# Mutating a nanobody against a Fido domain-containing protein

The target is a Fido domain-containing protein from Deinococci.

Target sequence: MTFFWKVAALGYLIIQNHGFSDANKRTALLAMETTLQWNGQYPKWSQETKTLTMKLVGAGHLSLEGLRFALLAACGYNVDQYDDLKEL

Starting nanobody (each chain numbered sequentially): QVQLVESGGGLVQAGGSLRLSCAASGYTSSIFLMGWFRQAPGKEREGVAAMESRGSSALYADSVKGRFTISRDKGKNTVYLQMDSLKPEDTATYYCAALSRGYGGYLFAQWGQGTQVTVSS

The predicted pose of the binder on its target:
Amino acid sequence: MTFFWKVAALGYLIIQNHGFSDANKRTALLAMETTLQWNGQYPKWSQETKTLTMKLVGAGHLSLEGLRFALLAACGYNVDQYDDLKEL
Amino acid sequence: QVQLVESGGGLVQAGGSLRLSCAASGYTSSIFLMGWFRQAPGKEREGVAAMESRGSSALYADSVKGRFTISRDKGKNTVYLQMDSLKPEDTATYYCAALSRGYGGYLFAQWGQGTQVTVSS
Repeated sequence: MTFFWKVAALGYLIIQNHGFSDANKRTALLAMETTLQWNGQYPKWSQETKTLTMKLVGAGHLSLEGLRFALLAACGYNVDQYDDLKEL
Repeated sequence: QVQLVESGGGLVQAGGSLRLSCAASGYTSSIFLMGWFRQAPGKEREGVAAMESRGSSALYADSVKGRFTISRDKGKNTVYLQMDSLKPEDTATYYCAALSRGYGGYLFAQWGQGTQVTVSS
């Protein structure tokens, strides 16, 4: 599992293991953003975008793959051209 | 930027059907998810259905499974919500939403203005 998959899985795991609540959404966001920043990735997304993204995850309307794409986009990558094999 | 325009709301009897449309325009190649939320008076906005642009799979709230169908016009940036076997509990303002990558920017969320669905008993 490559880096952005692992970050998405971390956020998904927090929501899945603790149920959907505002506190769990904030914890998942913090964990994902901290992990990204520790590894030199600096996501740029508004609070409204964070809220919609986490509402979609919690409601089961954004897949793990979809969350990975959202994180890539937030970090400025072109998700249509992103090569997973270079994600080491 | 992406713009979302909803249509198709209205008043319908319980057991009836409605079809909602959400047309996306602007920088639509950057959209990777479109979906529907709804908000009844005094309640929080909740997810109803969504489609990711990569692939054909649709995701539904448990309360609408088997009654609602989300679909997408192939080659177009329009998503539909077919709402069958409507119940008074489905009465809400329905909002279209999209997640996209802005050109030269990062992840961006967009909401439509909402369309009212009222189901009378």

All structures and effects described here are a model's predictions, and none has been verified by measurement.

## Phe32Ile and Gly105Tyr

The nanobody's Phe32, in CDR1, rested on the target's Phe69 and Ala70, while Gly105, in CDR3, grazed Ala73 and Gly76. Predicted binding improved, and this mutant became the running best. Ile32 made only light contact, but Tyr105 lay against target Lys44, whose backbone gained a hydrogen bond with the nanobody's Leu107. Better anchoring of CDR3 may explain the gain, though neither mutation was tried alone.

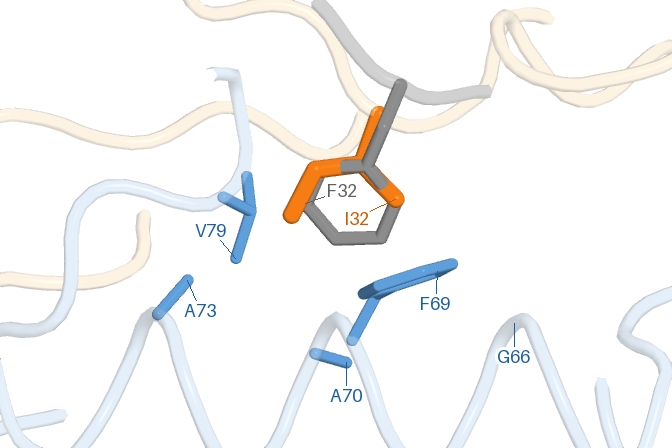
Phe32Ile near target Phe69 and Ala70, with the old side chain gray, the new one orange and target residues blue. Here and below, any dashes link polar atoms that lie close in one sampled model; some don't hold up in repeat predictions, and the text doesn't count them.

## Arg54Thr and Phe108Tyr

Arg54, in CDR2, leaned on the target's Phe69 and Tyr82, and Phe108, in CDR3, brushed Thr49. Predicted affinity fell sharply. Thr54 kept Phe69 but lost Tyr82, while Tyr108 still only brushed Thr49. Threonine's shorter reach was a plausible cause, although Tyr108 could have contributed.

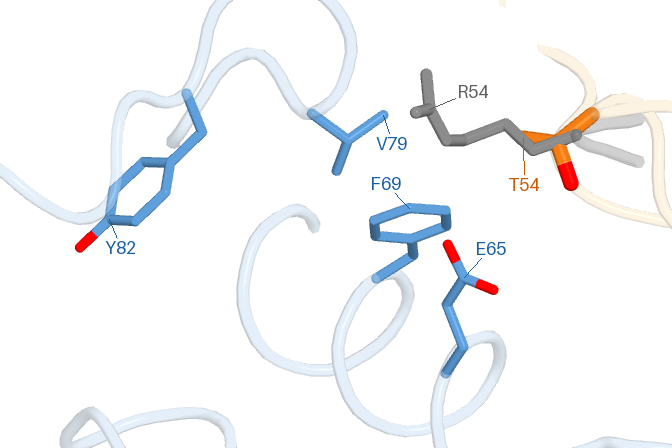
Arg54Thr beside target Phe69 and Tyr82.

## Arg54Lys and Tyr105Lys

Here lysine replaced both Arg54, next to target Phe69 and Tyr82, and Tyr105, next to Lys44. Predicted binding was reduced. Lys54 preserved arginine's packing, but Lys105 found no stable partner, and the Leu107 backbone bond to Lys44 vanished. That suggested position 105 was the problem, perhaps through repulsion from the target's lysine.

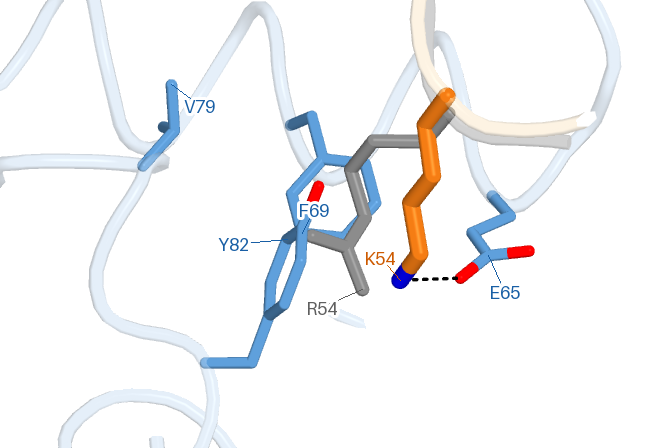
Arg54Lys beside target Phe69 and Tyr82.

## Leu107Ile

Leu107, in CDR3, nestled among the target's Trp45, Thr49, Ala70 and Ala74 and hydrogen-bonded through its backbone to Lys44 and Thr49. The swap was expected to hurt badly, and the nanobody could no longer be placed reliably. Isoleucine is just as hydrophobic but branches closer to the backbone, so shape probably mattered here.

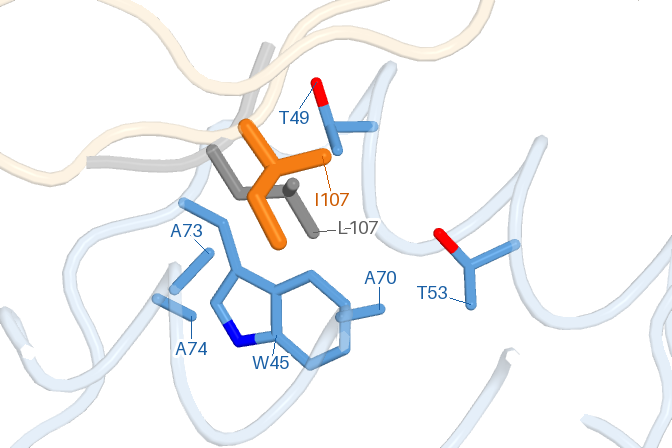
Leu107Ile among target Trp45, Thr49, Ala70 and Ala74.

## Ala50Tyr and Tyr105Gln

Ala50, in CDR2, touched target His61, and Tyr105 lay against Lys44. Predicted affinity dropped steeply, leaving no trustworthy binding geometry. A tyrosine may have been too bulky beside His61, but the effect of Gln105 could not be separated out.

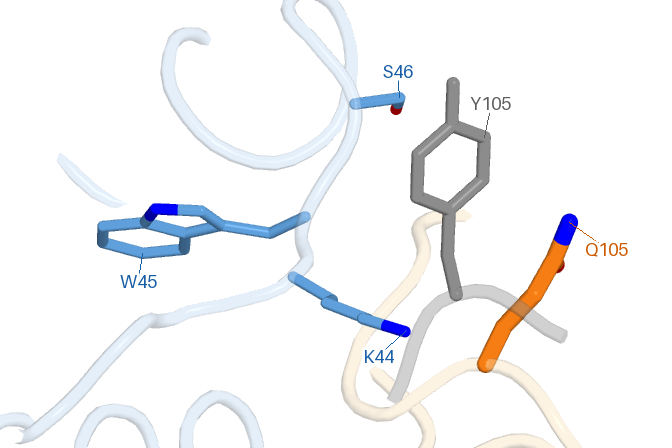
Tyr105Gln near target Lys44, Trp45 and Ser46.

## Tyr106Gly

This mutation removed a CDR3 ring that rested on target Lys44. Predicted affinity rose, and Gly106 joined the running best. Its backbone formed a hydrogen bond with that of target Ala73, although the nanobody's Ala109 lost contact with Glu48. Glycine's flexibility likely let the loop settle against the helix.

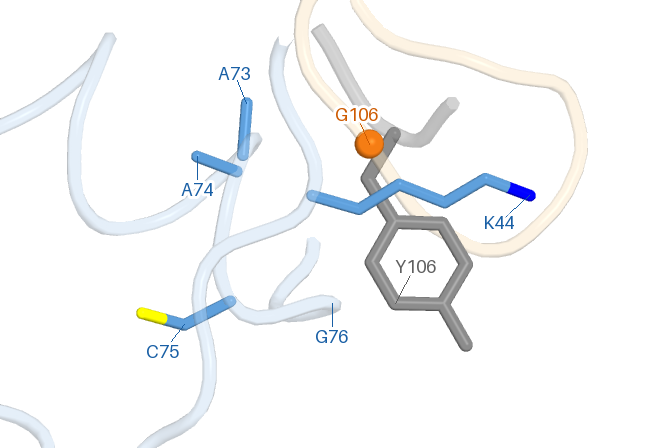
Tyr106Gly near target Lys44 and Ala73.

## Leu33Val and Glu52Ile

Leu33, in CDR1, contacted the target's Leu56 and Leu62. Glu52, in CDR2, touched Leu62 and hydrogen-bonded to the side chain and backbone of Ser63. Predicted binding was greatly reduced. Both new residues only skimmed the target, and since an isoleucine side chain cannot form hydrogen bonds, losing the hold on Ser63 was a likely cause.

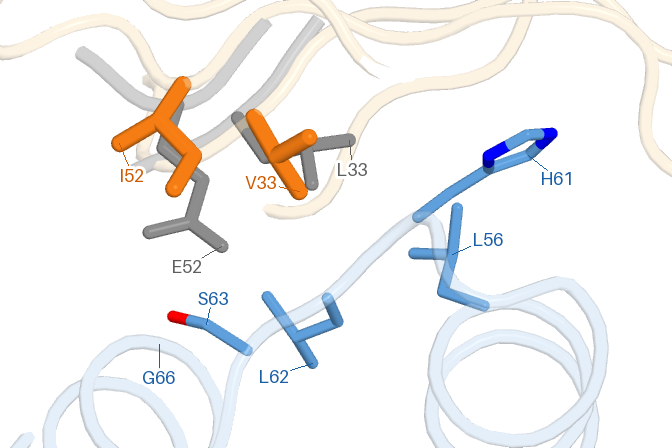
Glu52Ile and Leu33Val near target Leu56, Leu62 and Ser63.

## Arg101Val and Leu107Gln

Arg101, in CDR3, touched target Ala73 and formed a salt bridge with Asp80, while Leu107 filled the hollow by Trp45 and Ala70. The pair was expected to hurt severely, and the modelled placement became uncertain. Valine could not keep the salt bridge, and glutamine was polar for a largely hydrophobic site. Either could have been responsible.

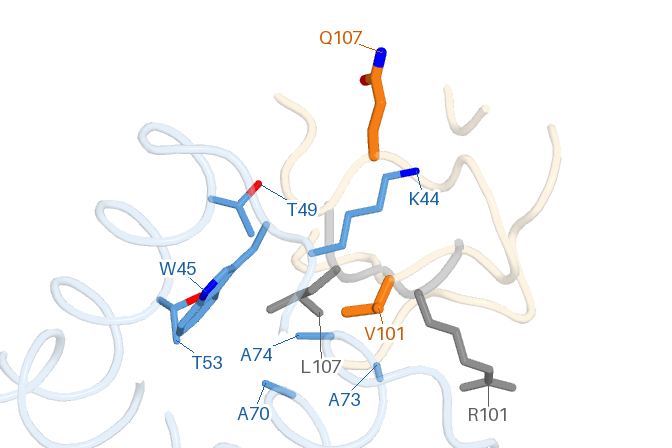
Leu107Gln and Arg101Val laid onto the earlier design's pose, with target Trp45, Ala70 and Ala73.

## Gly106Gln and Leu107Ile

These CDR3 neighbors made backbone hydrogen bonds to the target, Gly106 with Ala73 and Leu107 with Lys44. Predicted affinity decreased dramatically, with no dependable arrangement of the complex. Ile107 alone had already done the same, so little could be learned about Gln106.

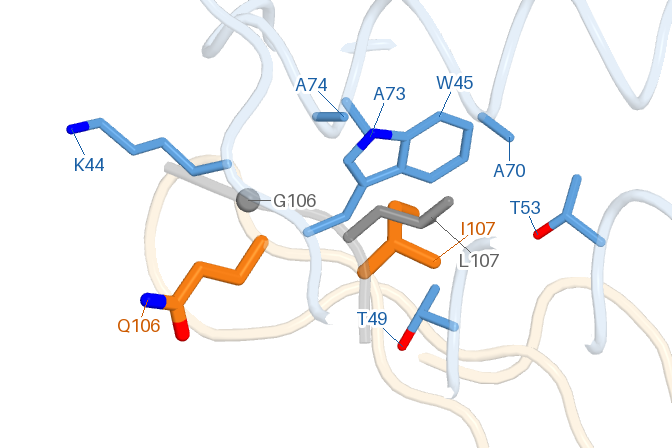
Leu107Ile and Gly106Gln near target Lys44, Trp45 and Ala73.

## Leu107Lys

Lysine next took Leu107's place among target Trp45, Thr49, Ala70 and Ala74. Predicted binding suffered heavily, and the model again could not settle on a position for the nanobody. Burying a charge is costly, and taken with the isoleucine and glutamine mutants, this suggested a site needing both leucine's shape and its hydrophobicity.

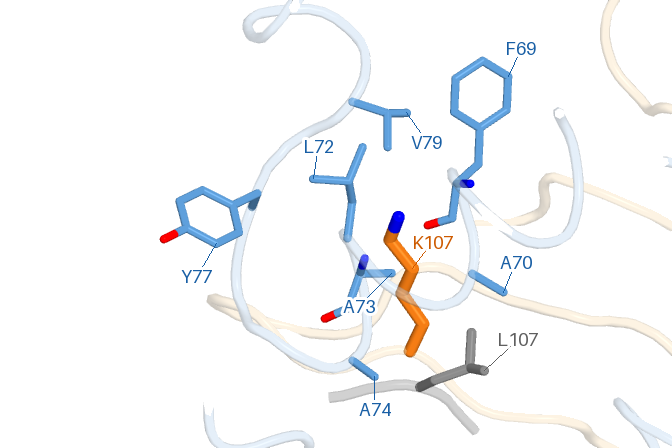
Leu107Lys laid onto the earlier design's pose, near target Ala70, Ala73 and Ala74.

## Arg54Asp

In the running best, the nanobody's Arg54 lay on target Phe69 and formed a salt bridge with Asp80. Reversing its charge caused a large fall in predicted affinity. Asp54 made no lasting contact, and the nanobody's Arg101 lost Ala73, though its Leu59 gained contacts with Gly60 and His61. Aspartate was probably too short to cover Phe69 and was repelled by Asp80.

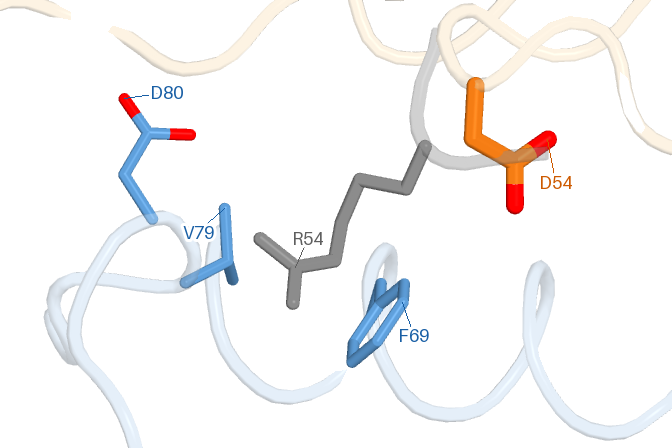
Arg54Asp near target Phe69, Val79 and Asp80.

## Leu33Val and Ala98Arg

Leu33 sat against the target's Leu56 and Leu62, and Ala98, in CDR3, grazed Leu52. The combination was expected to help and became the running best. Val33 kept only Leu62, and Arg98 still just grazed Leu52, so their own contacts did not explain the gain. Elsewhere, the nanobody's Ser30 hydrogen-bonded to Asp80, Arg101 met Asn78 and Ala109 regained Glu48, hinting that the loops had resettled. Val33 being tolerated here also cast more suspicion on the earlier Glu52Ile.

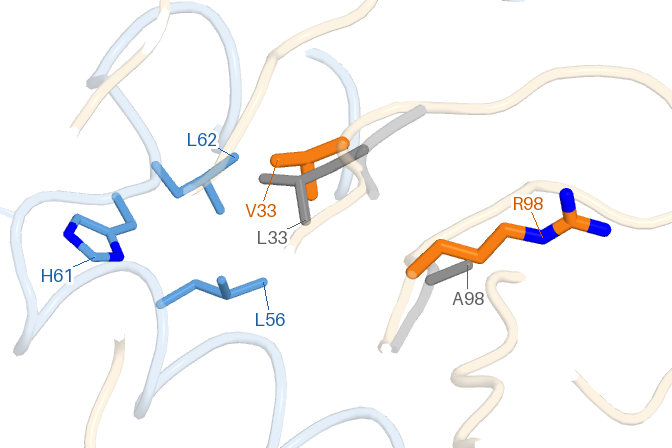
Leu33Val and Ala98Arg, with target Leu56, His61 and Leu62.

## Arg98Ala and Leu99Phe

In CDR3, Arg98 lightly touched target Leu52, and Leu99 lay across Leu52, Thr53 and Leu56. Predicted affinity fell a long way. Ala98 made no steady contact, while Phe99 kept leucine's partners. The nanobody's Ser30, Val33 and Ala50 lost their contacts, and new ones included a salt bridge from its Glu44 to target Lys55. The larger ring may have shifted the interface, but removing Arg98 could also have mattered.

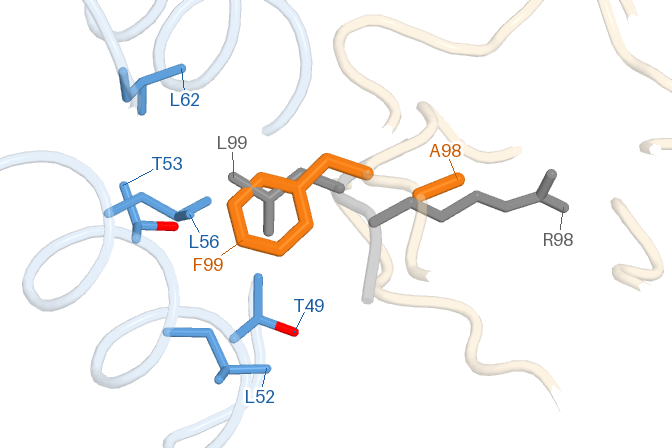
Leu99Phe and Arg98Ala, with target Leu52, Thr53 and Leu56.

## Leu99Asn

This time Leu99 changed alone, on the helical patch of target Leu52, Thr53 and Leu56. Predicted binding was much reduced, and no convincing placement emerged. A small polar amide presumably could not replace leucine on this oily surface.

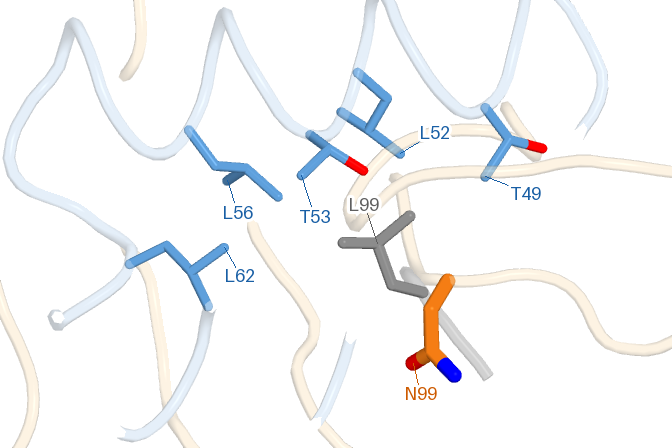
Leu99Asn laid onto the earlier design's pose, near target Leu52, Thr53 and Leu56.

## Val33Thr

The nanobody's Val33 rested against target Leu62. With threonine there, predicted affinity decreased. Thr33 had nearly the same shape and kept the contact, so the likely cost was putting a hydroxyl against a hydrophobic side chain.

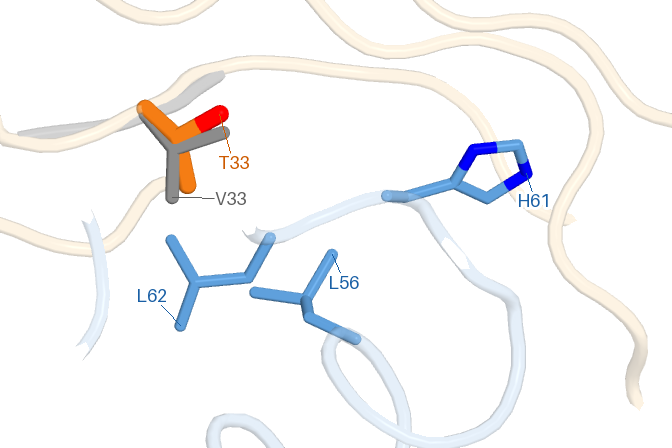
Val33Thr near target Leu56, His61 and Leu62.

## Glu52Asp

The nanobody's Glu52 touched target Leu62 and hydrogen-bonded to Ser63. Shortening it was expected to hurt. Asp52 kept the charge but made no persistent contact, suggesting that the carboxylate needed glutamate's length to reach Ser63.

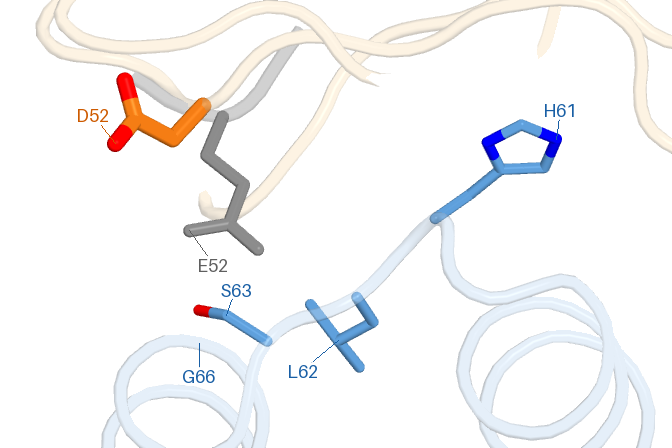
Glu52Asp near target Leu62 and Ser63.

## The best design and what the target wants

The best design carried Phe32Ile, Leu33Val, Ala98Arg, Gly105Tyr and Tyr106Gly. Its interface was modelled with confidence, and its predicted binding was far better than that of the starting nanobody.

Best design: QVQLVESGGGLVQAGGSLRLSCAASGYTSSIIVMGWFRQAPGKEREGVAAMESRGSSALYADSVKGRFTISRDKGKNTVYLQMDSLKPEDTATYYCARLSRGYGYGLFAQWGQGTQVTVSS

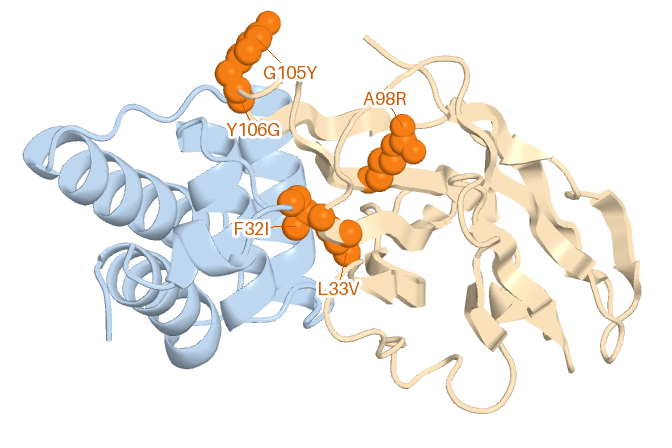
The whole final complex, with the target pale blue, the nanobody pale orange and side chains that differ from the start as orange spheres.

The predictions favored well-fitted hydrophobic side chains on the target's helices: Leu107 among Trp45, Thr49, Ala70 and Ala74, and Leu99 across Leu52, Thr53 and Leu56. The nanobody's Phe37, Ala97, Ala109 and Trp111 also covered Leu52 but were never varied. Backbone hydrogen bonds from Gly106, Leu107 and Ala109 tied CDR3 to target Ala73, Lys44 and Thr49, with glycine preferred over tyrosine at 106.

Around this core, the predictions favored a nonpolar residue at nanobody position 33 for Leu62, glutamate at 52 for Ser63, and a long, positive side chain at 54 near Phe69, Tyr82 and Asp80. Ile32, Tyr105 and Arg98 belonged to favorable pairs, but their individual value remained uncertain.

The changes to avoid, by these predictions, were polar residues at nanobody positions 33, 99 and 107, a negative charge at 54, and even the seemingly mild Leu107Ile and Glu52Asp, which kept the chemistry but altered shape or reach.